The target was the adenylyltransferase and sulfurtransferase of a Chloroflexota bacterium, or possibly one domain of it. Its site was a mostly helical surface, where a hydrophobic patch lay among charged residues and adjoining loops.

Target sequence: MDVNVYIPTPFIKFTNGHSNVIVNEKNIQDALEFLINRHKQLKELIFDIDGQIPHHINIYLNNTEISSLNGTKTLLNDGDQIAIIPALIGG

Starting minibinder, 87 residues long: SPSPEEIREFKELFIYNMKKLLKILDESKDEEDKADARLLMRLLKPRGVSLLKRVIDDEALIKKFEKGLEEADPEIIKEMVEVLEKQ

The two are predicted to dock like this:
Amino acid sequence: MDVNVYIPTPFIKFTNGHSNVIVNEKNIQDALEFLINRHKQLKELIFDIDGQIPHHINIYLNNTEISSLNGTKTLLNDGDQIAIIPALIGG
Amino acid sequence: SPSPEEIREFKELFIYNMKKLLKILDESKDEEDKADARLLMRLLKPRGVSLLKRVIDDEALIKKFEKGLEEADPEIIKEMVEVLEKQ
Repeated sequence: MDVNVYIPTPFIKFTNGHSNVIVNEKNIQDALEFLINRHKQLKELIFDIDGQIPHHINIYLNNTEISSLNGTKTLLNDGDQIAIIPALIGG
Repeated sequence: SPSPEEIREFKELFIYNMKKLLKILDESKDEEDKADARLLMRLLKPRGVSLLKRVIDDEALIKKFEKGLEEADPEIIKEMVEVLEKQ
């Protein structure tokens, strides 16, 4: 089961320039953990120190934000697309 | 709550990321790379502030470093890194 994770342009500074990462995991949480294990610099962009996804990071599965699905427990299927999209932060 | 080891690992990674972003600001000739580095510093600000509150007791210094992250001020961020390395 191959799922693609799209990495937005600013974040590719932390993936050695890779804008897409293939993961083989069963749910959003496991996919994100695999991603940060492979690209450890992303850990602090995707998870806060308490292990939660911060408010200004939106996670989409096939163009639907996971908050309207089952959150990080949302199950994945072969060919799914995950996108990590930072919201604009004031300042 | 994170363990002391988890806090230390988070701190070490945060320092590493800040140094990489500082190097981009200092050395890159590409204005888009610099803009990306500034955006990443601002995106990392809440993590930085949370870390600072766990390892530093000085509220005025935390506010200074928070502003430095918000503004992507390389001299303030360098000072923050030095302070964190002492913790």

Binder helix 1 lay along target F14, Q41, K43 and E44. Helix 2 covered target P10, F11 and L45, formed salt bridges with target K13, and reached the target's loop residues D48, I49, D50 and H56. All structures and binding changes described here are a computational model's predictions rather than experimental observations.

Round 1 tried S50->W in helix 2, and the edit was predicted to be neutral. The serine had only grazed target I49, whereas tryptophan rested against it. However, binder F10 lost I49 and binder L13 lost target K40 and K43, so the trade may have cancelled out. The starting sequence remained the working design.

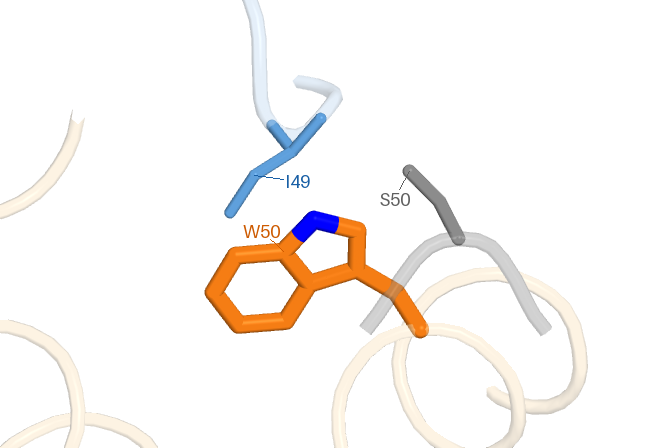
S50->W beside target I49, with the old side chain in gray, the new one in orange and the target in blue. Only one of the repeated predictions is pictured each time, with dashes for its possible hydrogen bonds; the discussion ignores those that don't recur across predictions.

In round 2, L21->R in helix 1 brought a large predicted loss and was discarded. Leucine had sat against target F14, and with arginine the binder could not be placed reliably. A long, charged side chain probably made a poor substitute for a compact hydrophobic one beside that ring.

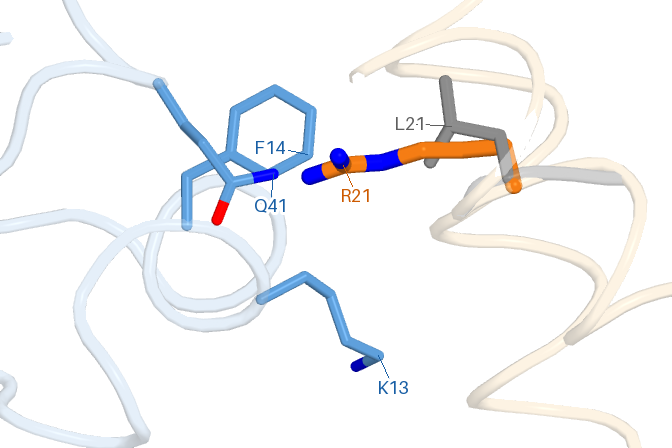
L21->R, laid onto the earlier design's pose, with target K13, F14 and Q41.

Round 3 made L13->Q, also in helix 1, which was predicted to be severely damaging. Leucine had touched target K40, K43 and E44, while the glutamine variant gave no dependable complex and was dropped. Charged residues have nonpolar stems, which may explain why leucine suited these neighbours better than an amide did.

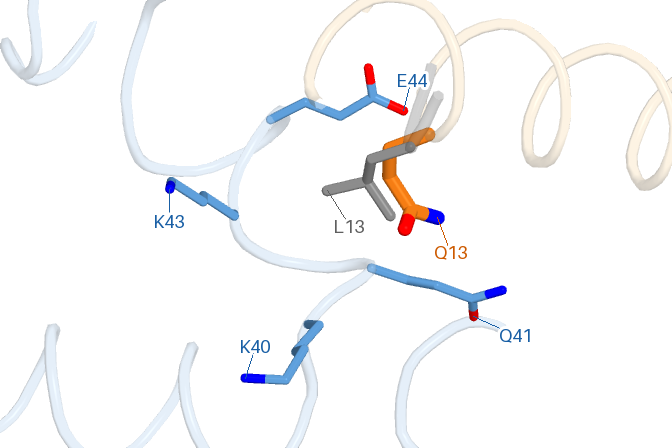
L13->Q among target K40, Q41, K43 and E44.

P2->K, in the binder's N-terminal loop, was predicted to be deleterious in round 4 and was not kept. Proline had only brushed target I49 and D50, and the variant's position on the target was uncertain. Such marginal contacts did not explain the loss.

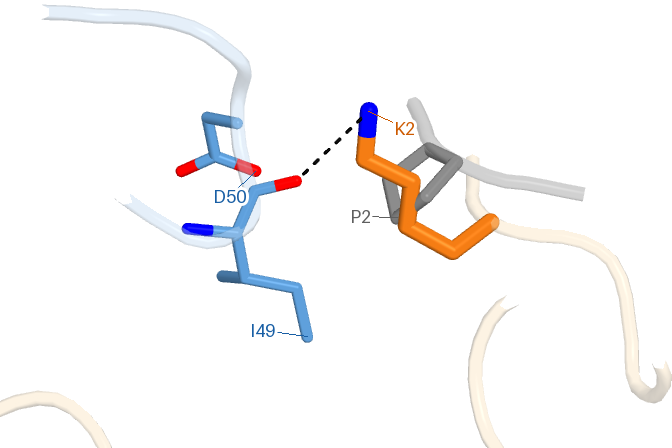
P2->K near target I49 and D50.

Round 5 tested I56->S in a binder loop and produced a predicted gain. Neither side chain held a steady contact with the target, so the effect was presumably indirect. Binder I7 and R47 now met target I49, and R47 hydrogen-bonded to the backbone of target D48. Meanwhile, binder F10, L13 and K20 lost their packing against target E44, K43 and F14, respectively. This variant became the working design.

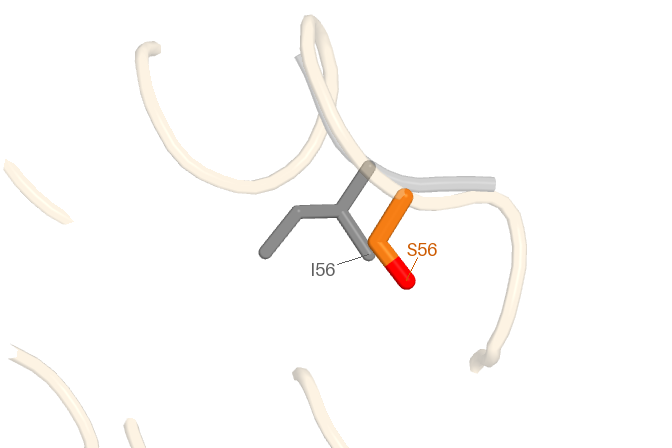
I56->S, with no target residue close enough to be drawn.

In round 6, K20->D in helix 1 was predicted to be tolerated, with no clear benefit. Lysine's hydrogen bond to the backbone of target K13 gave way to one between aspartate and target Q41. Binder R47 also traded its hydrogen bond with target D48 for packing. The exchanges appeared roughly even, and lysine stayed.

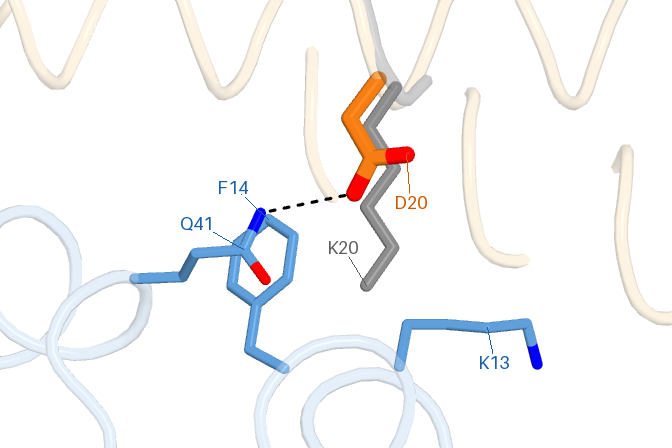
K20->D with target K13, F14 and Q41.

Round 7 introduced R47->M in helix 2, which was predicted to be highly advantageous. Arginine had leaned on target E44 and I49 and hydrogen-bonded to the backbone of target F47 and D48. Methionine gave up those bonds and nestled against E44, D48 and I49. Burying a charge is costly, so a flexible, uncharged side chain may have filled this space more cheaply.

Helix 1 adjusted too. Binder F10 regained target E44, L13 shifted from target Q41 to K43, and K20 bonded to Q41, while binder F14 lost its packing and N17 its hydrogen bond with E44. The methionine was carried forward.

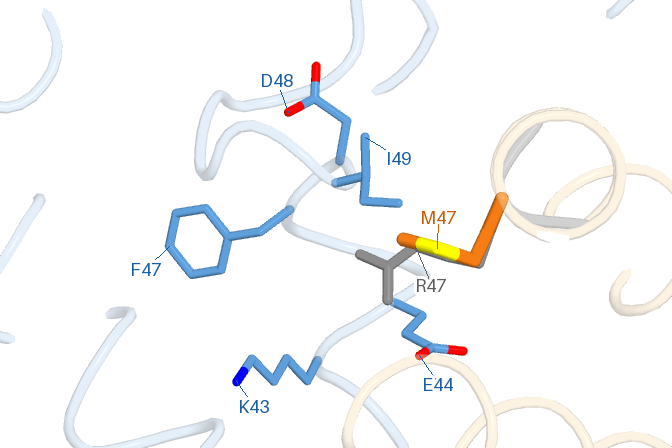
R47->M with target K43, E44, F47, D48 and I49.

For round 8, the edit was F10->D in helix 1, and the result was a large predicted loss. The ring had lain against target K43, E44 and I49, but no reliable arrangement emerged with aspartate. Lost packing or an acid near E44 could have mattered in this particular sequence, though neither could be confirmed. Phenylalanine was retained.

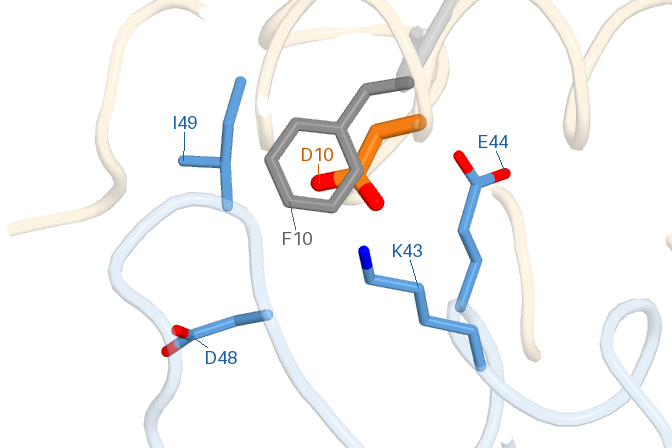
F10->D, laid onto the earlier design's pose, with target K43, E44, D48 and I49.

Round 9 combined R8->K and K20->D in helix 1, and the pair was predicted to be beneficial. Binder position 8 had no lasting target contact before or after. At position 20, aspartate bonded to target Q41, as lysine had, but lacked the bond to the backbone of target K13. These contacts did not explain the gain. K20->D had been neutral alone, but in an earlier background, so neither edit could be given the credit. Both entered the working design.

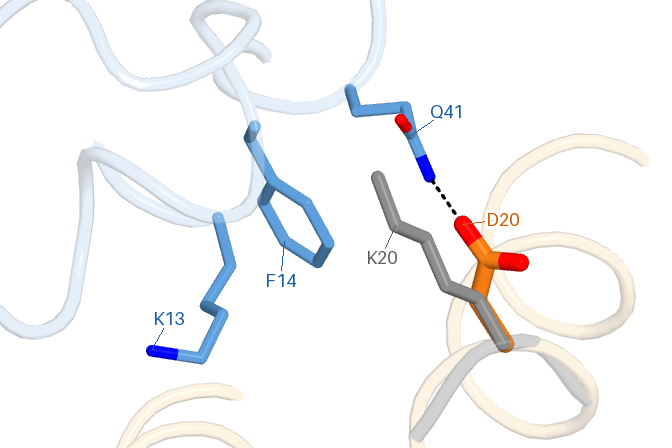
K20->D beside target K13, F14 and Q41.

F10->K in helix 1 was predicted to be neutral in round 10. Of the ring's packing against target K43, E44 and I49, lysine preserved only that with I49, and it put a positive charge near K43. Its nonpolar stem, along with new packing between binder D36 and target K13, may have softened the cost. The working design was unchanged.

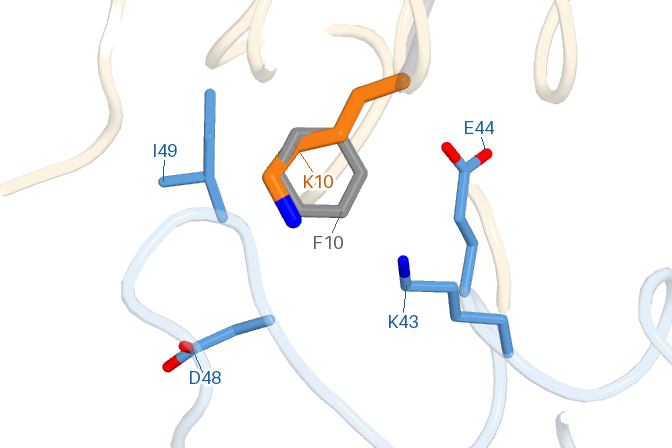
F10->K with target K43, E44, D48 and I49.

Round 11 made K11->I in helix 1, which was predicted to be advantageous and was adopted. Neither residue engaged the target steadily. Elsewhere, binder D36 gained packing against target K13, and binder L13 lost target K40. Isoleucine may have improved the binder's internal packing, but the interface offered no clear explanation.

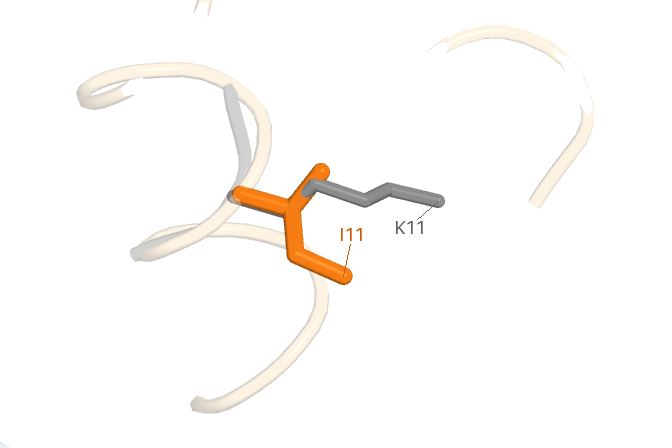
K11->I, with no target residue near enough to be shown.

In round 12, L44->Y in helix 2 was predicted to be strongly deleterious. Tyrosine kept leucine's contacts with target E44 and L45, reached target F14 and hydrogen-bonded to the backbone of target Q41. Binder I24 also met target K13. Yet binder N17 and L21 both lost target F14, and N17 lost its own bond to the Q41 backbone. The larger ring seemed to win its contacts by displacing helix 1, and it was rejected.

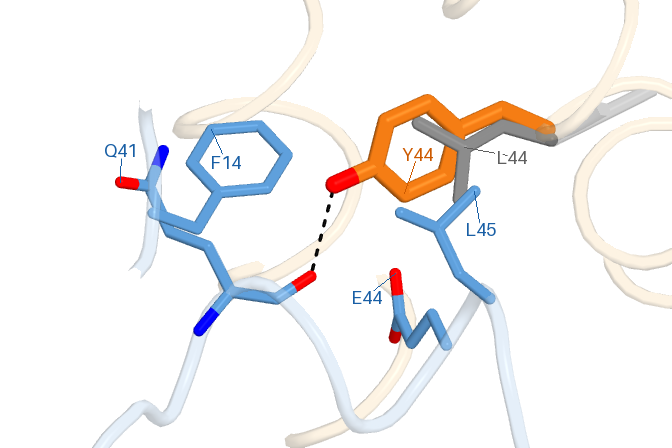
L44->Y among target F14, Q41, E44 and L45.

Round 13 tried P46->Y in helix 2, with little predicted change. Tyrosine lay against target H56 as proline had, although the backbone of binder L43 lost its hydrogen bond to that histidine. The position apparently had room for a larger ring without profiting from it, so proline remained.

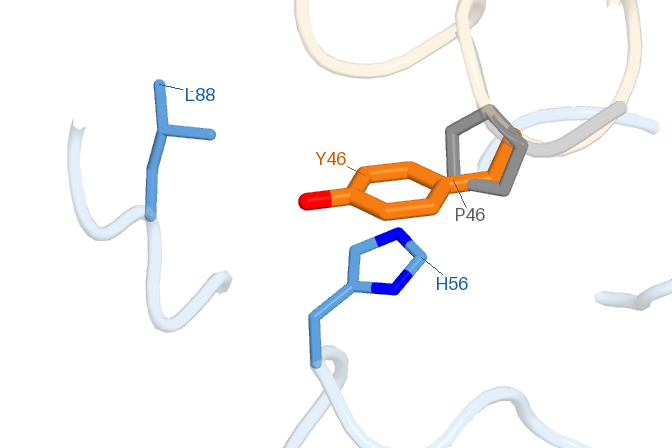
P46->Y with target H56 and L88.

Round 14 paired L43->A with L51->V in helix 2, giving a large predicted loss. Binder L43 had covered target F11 and P86 and bonded through its backbone to target H56, whereas alanine scarcely reached the surface. Valine lost the faint contact that L51 had made with target I49. Binder D33 and D36 also loosened their hold on target K13, with D36 losing its salt bridge. New contacts, including a bridge from binder R54 to target D50, evidently did not compensate. Uncovering the hydrophobic patch was a plausible cause, but the edits were not tested separately. Both were dropped.

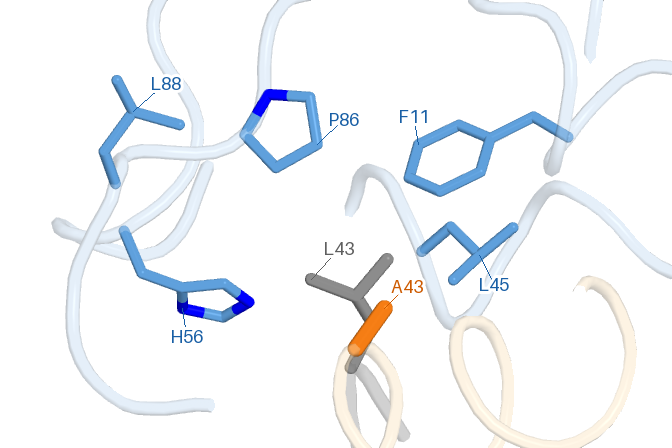
L43->A with target F11, L45, H56, P86 and L88.

Round 15 returned to F10->D, and this time it was predicted to be tolerated. Aspartate gave up the ring's packing against target K43, E44 and I49 and formed a salt bridge with K43, perhaps offset by repulsion from nearby E44. The working design had acquired K8, I11 and D20 since round 8, suggesting that the cost of this edit depended on the rest of helix 1. With no gain, it was not adopted.

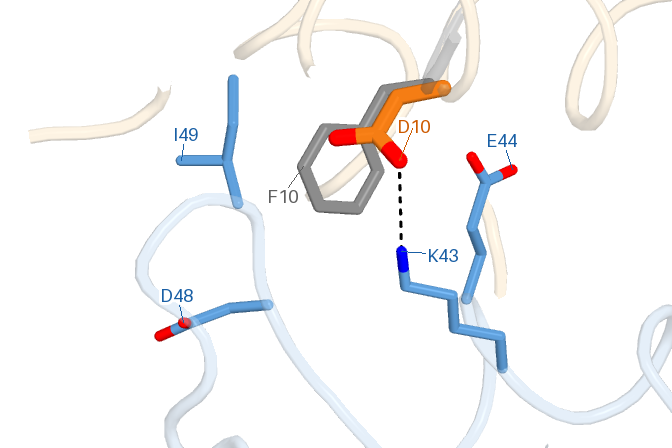
F10->D beside target K43, E44, D48 and I49.

In round 16, L40->S and M47->L in helix 2 were together predicted to be very damaging. Binder L40 had fitted among target P10, F11, K13, F14 and L45, whereas serine offered only a hydrogen bond to the P10 backbone. Leucine at position 47 kept target E44 but lost D48 and I49. Binder N17 and L21 also came away from target F14, although N17 regained its bond to E44. Thinner packing at either edited position could have been responsible, and neither edit was kept.

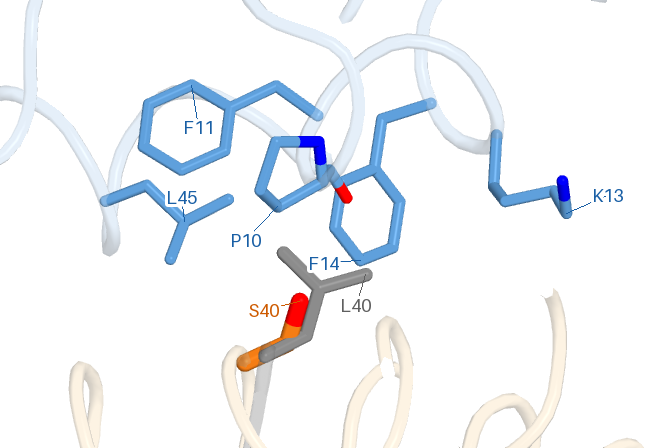
L40->S among target P10, F11, K13, F14 and L45.

The best design overall was the one from round 11, carrying R8->K, K11->I, K20->D, R47->M and I56->S. It showed a large predicted gain over the start, and its interface was modelled with confidence.

Final sequence: SPSPEEIKEFIELFIYNMKDLLKILDESKDEEDKADARLLMRLLKPMGVSLLKRVSDDEALIKKFEKGLEEADPEIIKEMVEVLEKQ

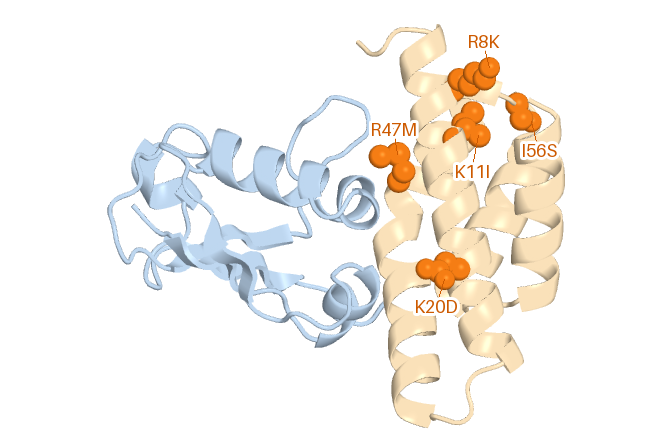
The whole final complex, with the target in pale blue, the binder in pale orange and the side chains that differ from the start as orange spheres.

The predictions favored a binder with leucines along its contact face: L13 against target K43 and E44, L21 against target F14, and L44 against target E44 and L45. Binder L40 and L43 covered the patch around target F11, though the evidence for keeping them came from paired edits. The clearest improvement was methionine in place of arginine at binder position 47, beside target D48 and I49. Polar contacts framed this core, with binder N17 and D20 bonding to target Q41, and binder D33 and D36 pairing with target K13. Away from the interface, serine at position 56 and isoleucine at 11 were preferred.

Binder positions 46 and 50 accepted aromatic rings without benefit, and position 10 accepted a charge only in the later backgrounds. The predictions disfavored glutamine at 13, arginine at 21, lysine at 2, the paired edits that shrank the central leucines, and a tyrosine at 44 that took over its neighbours' contacts.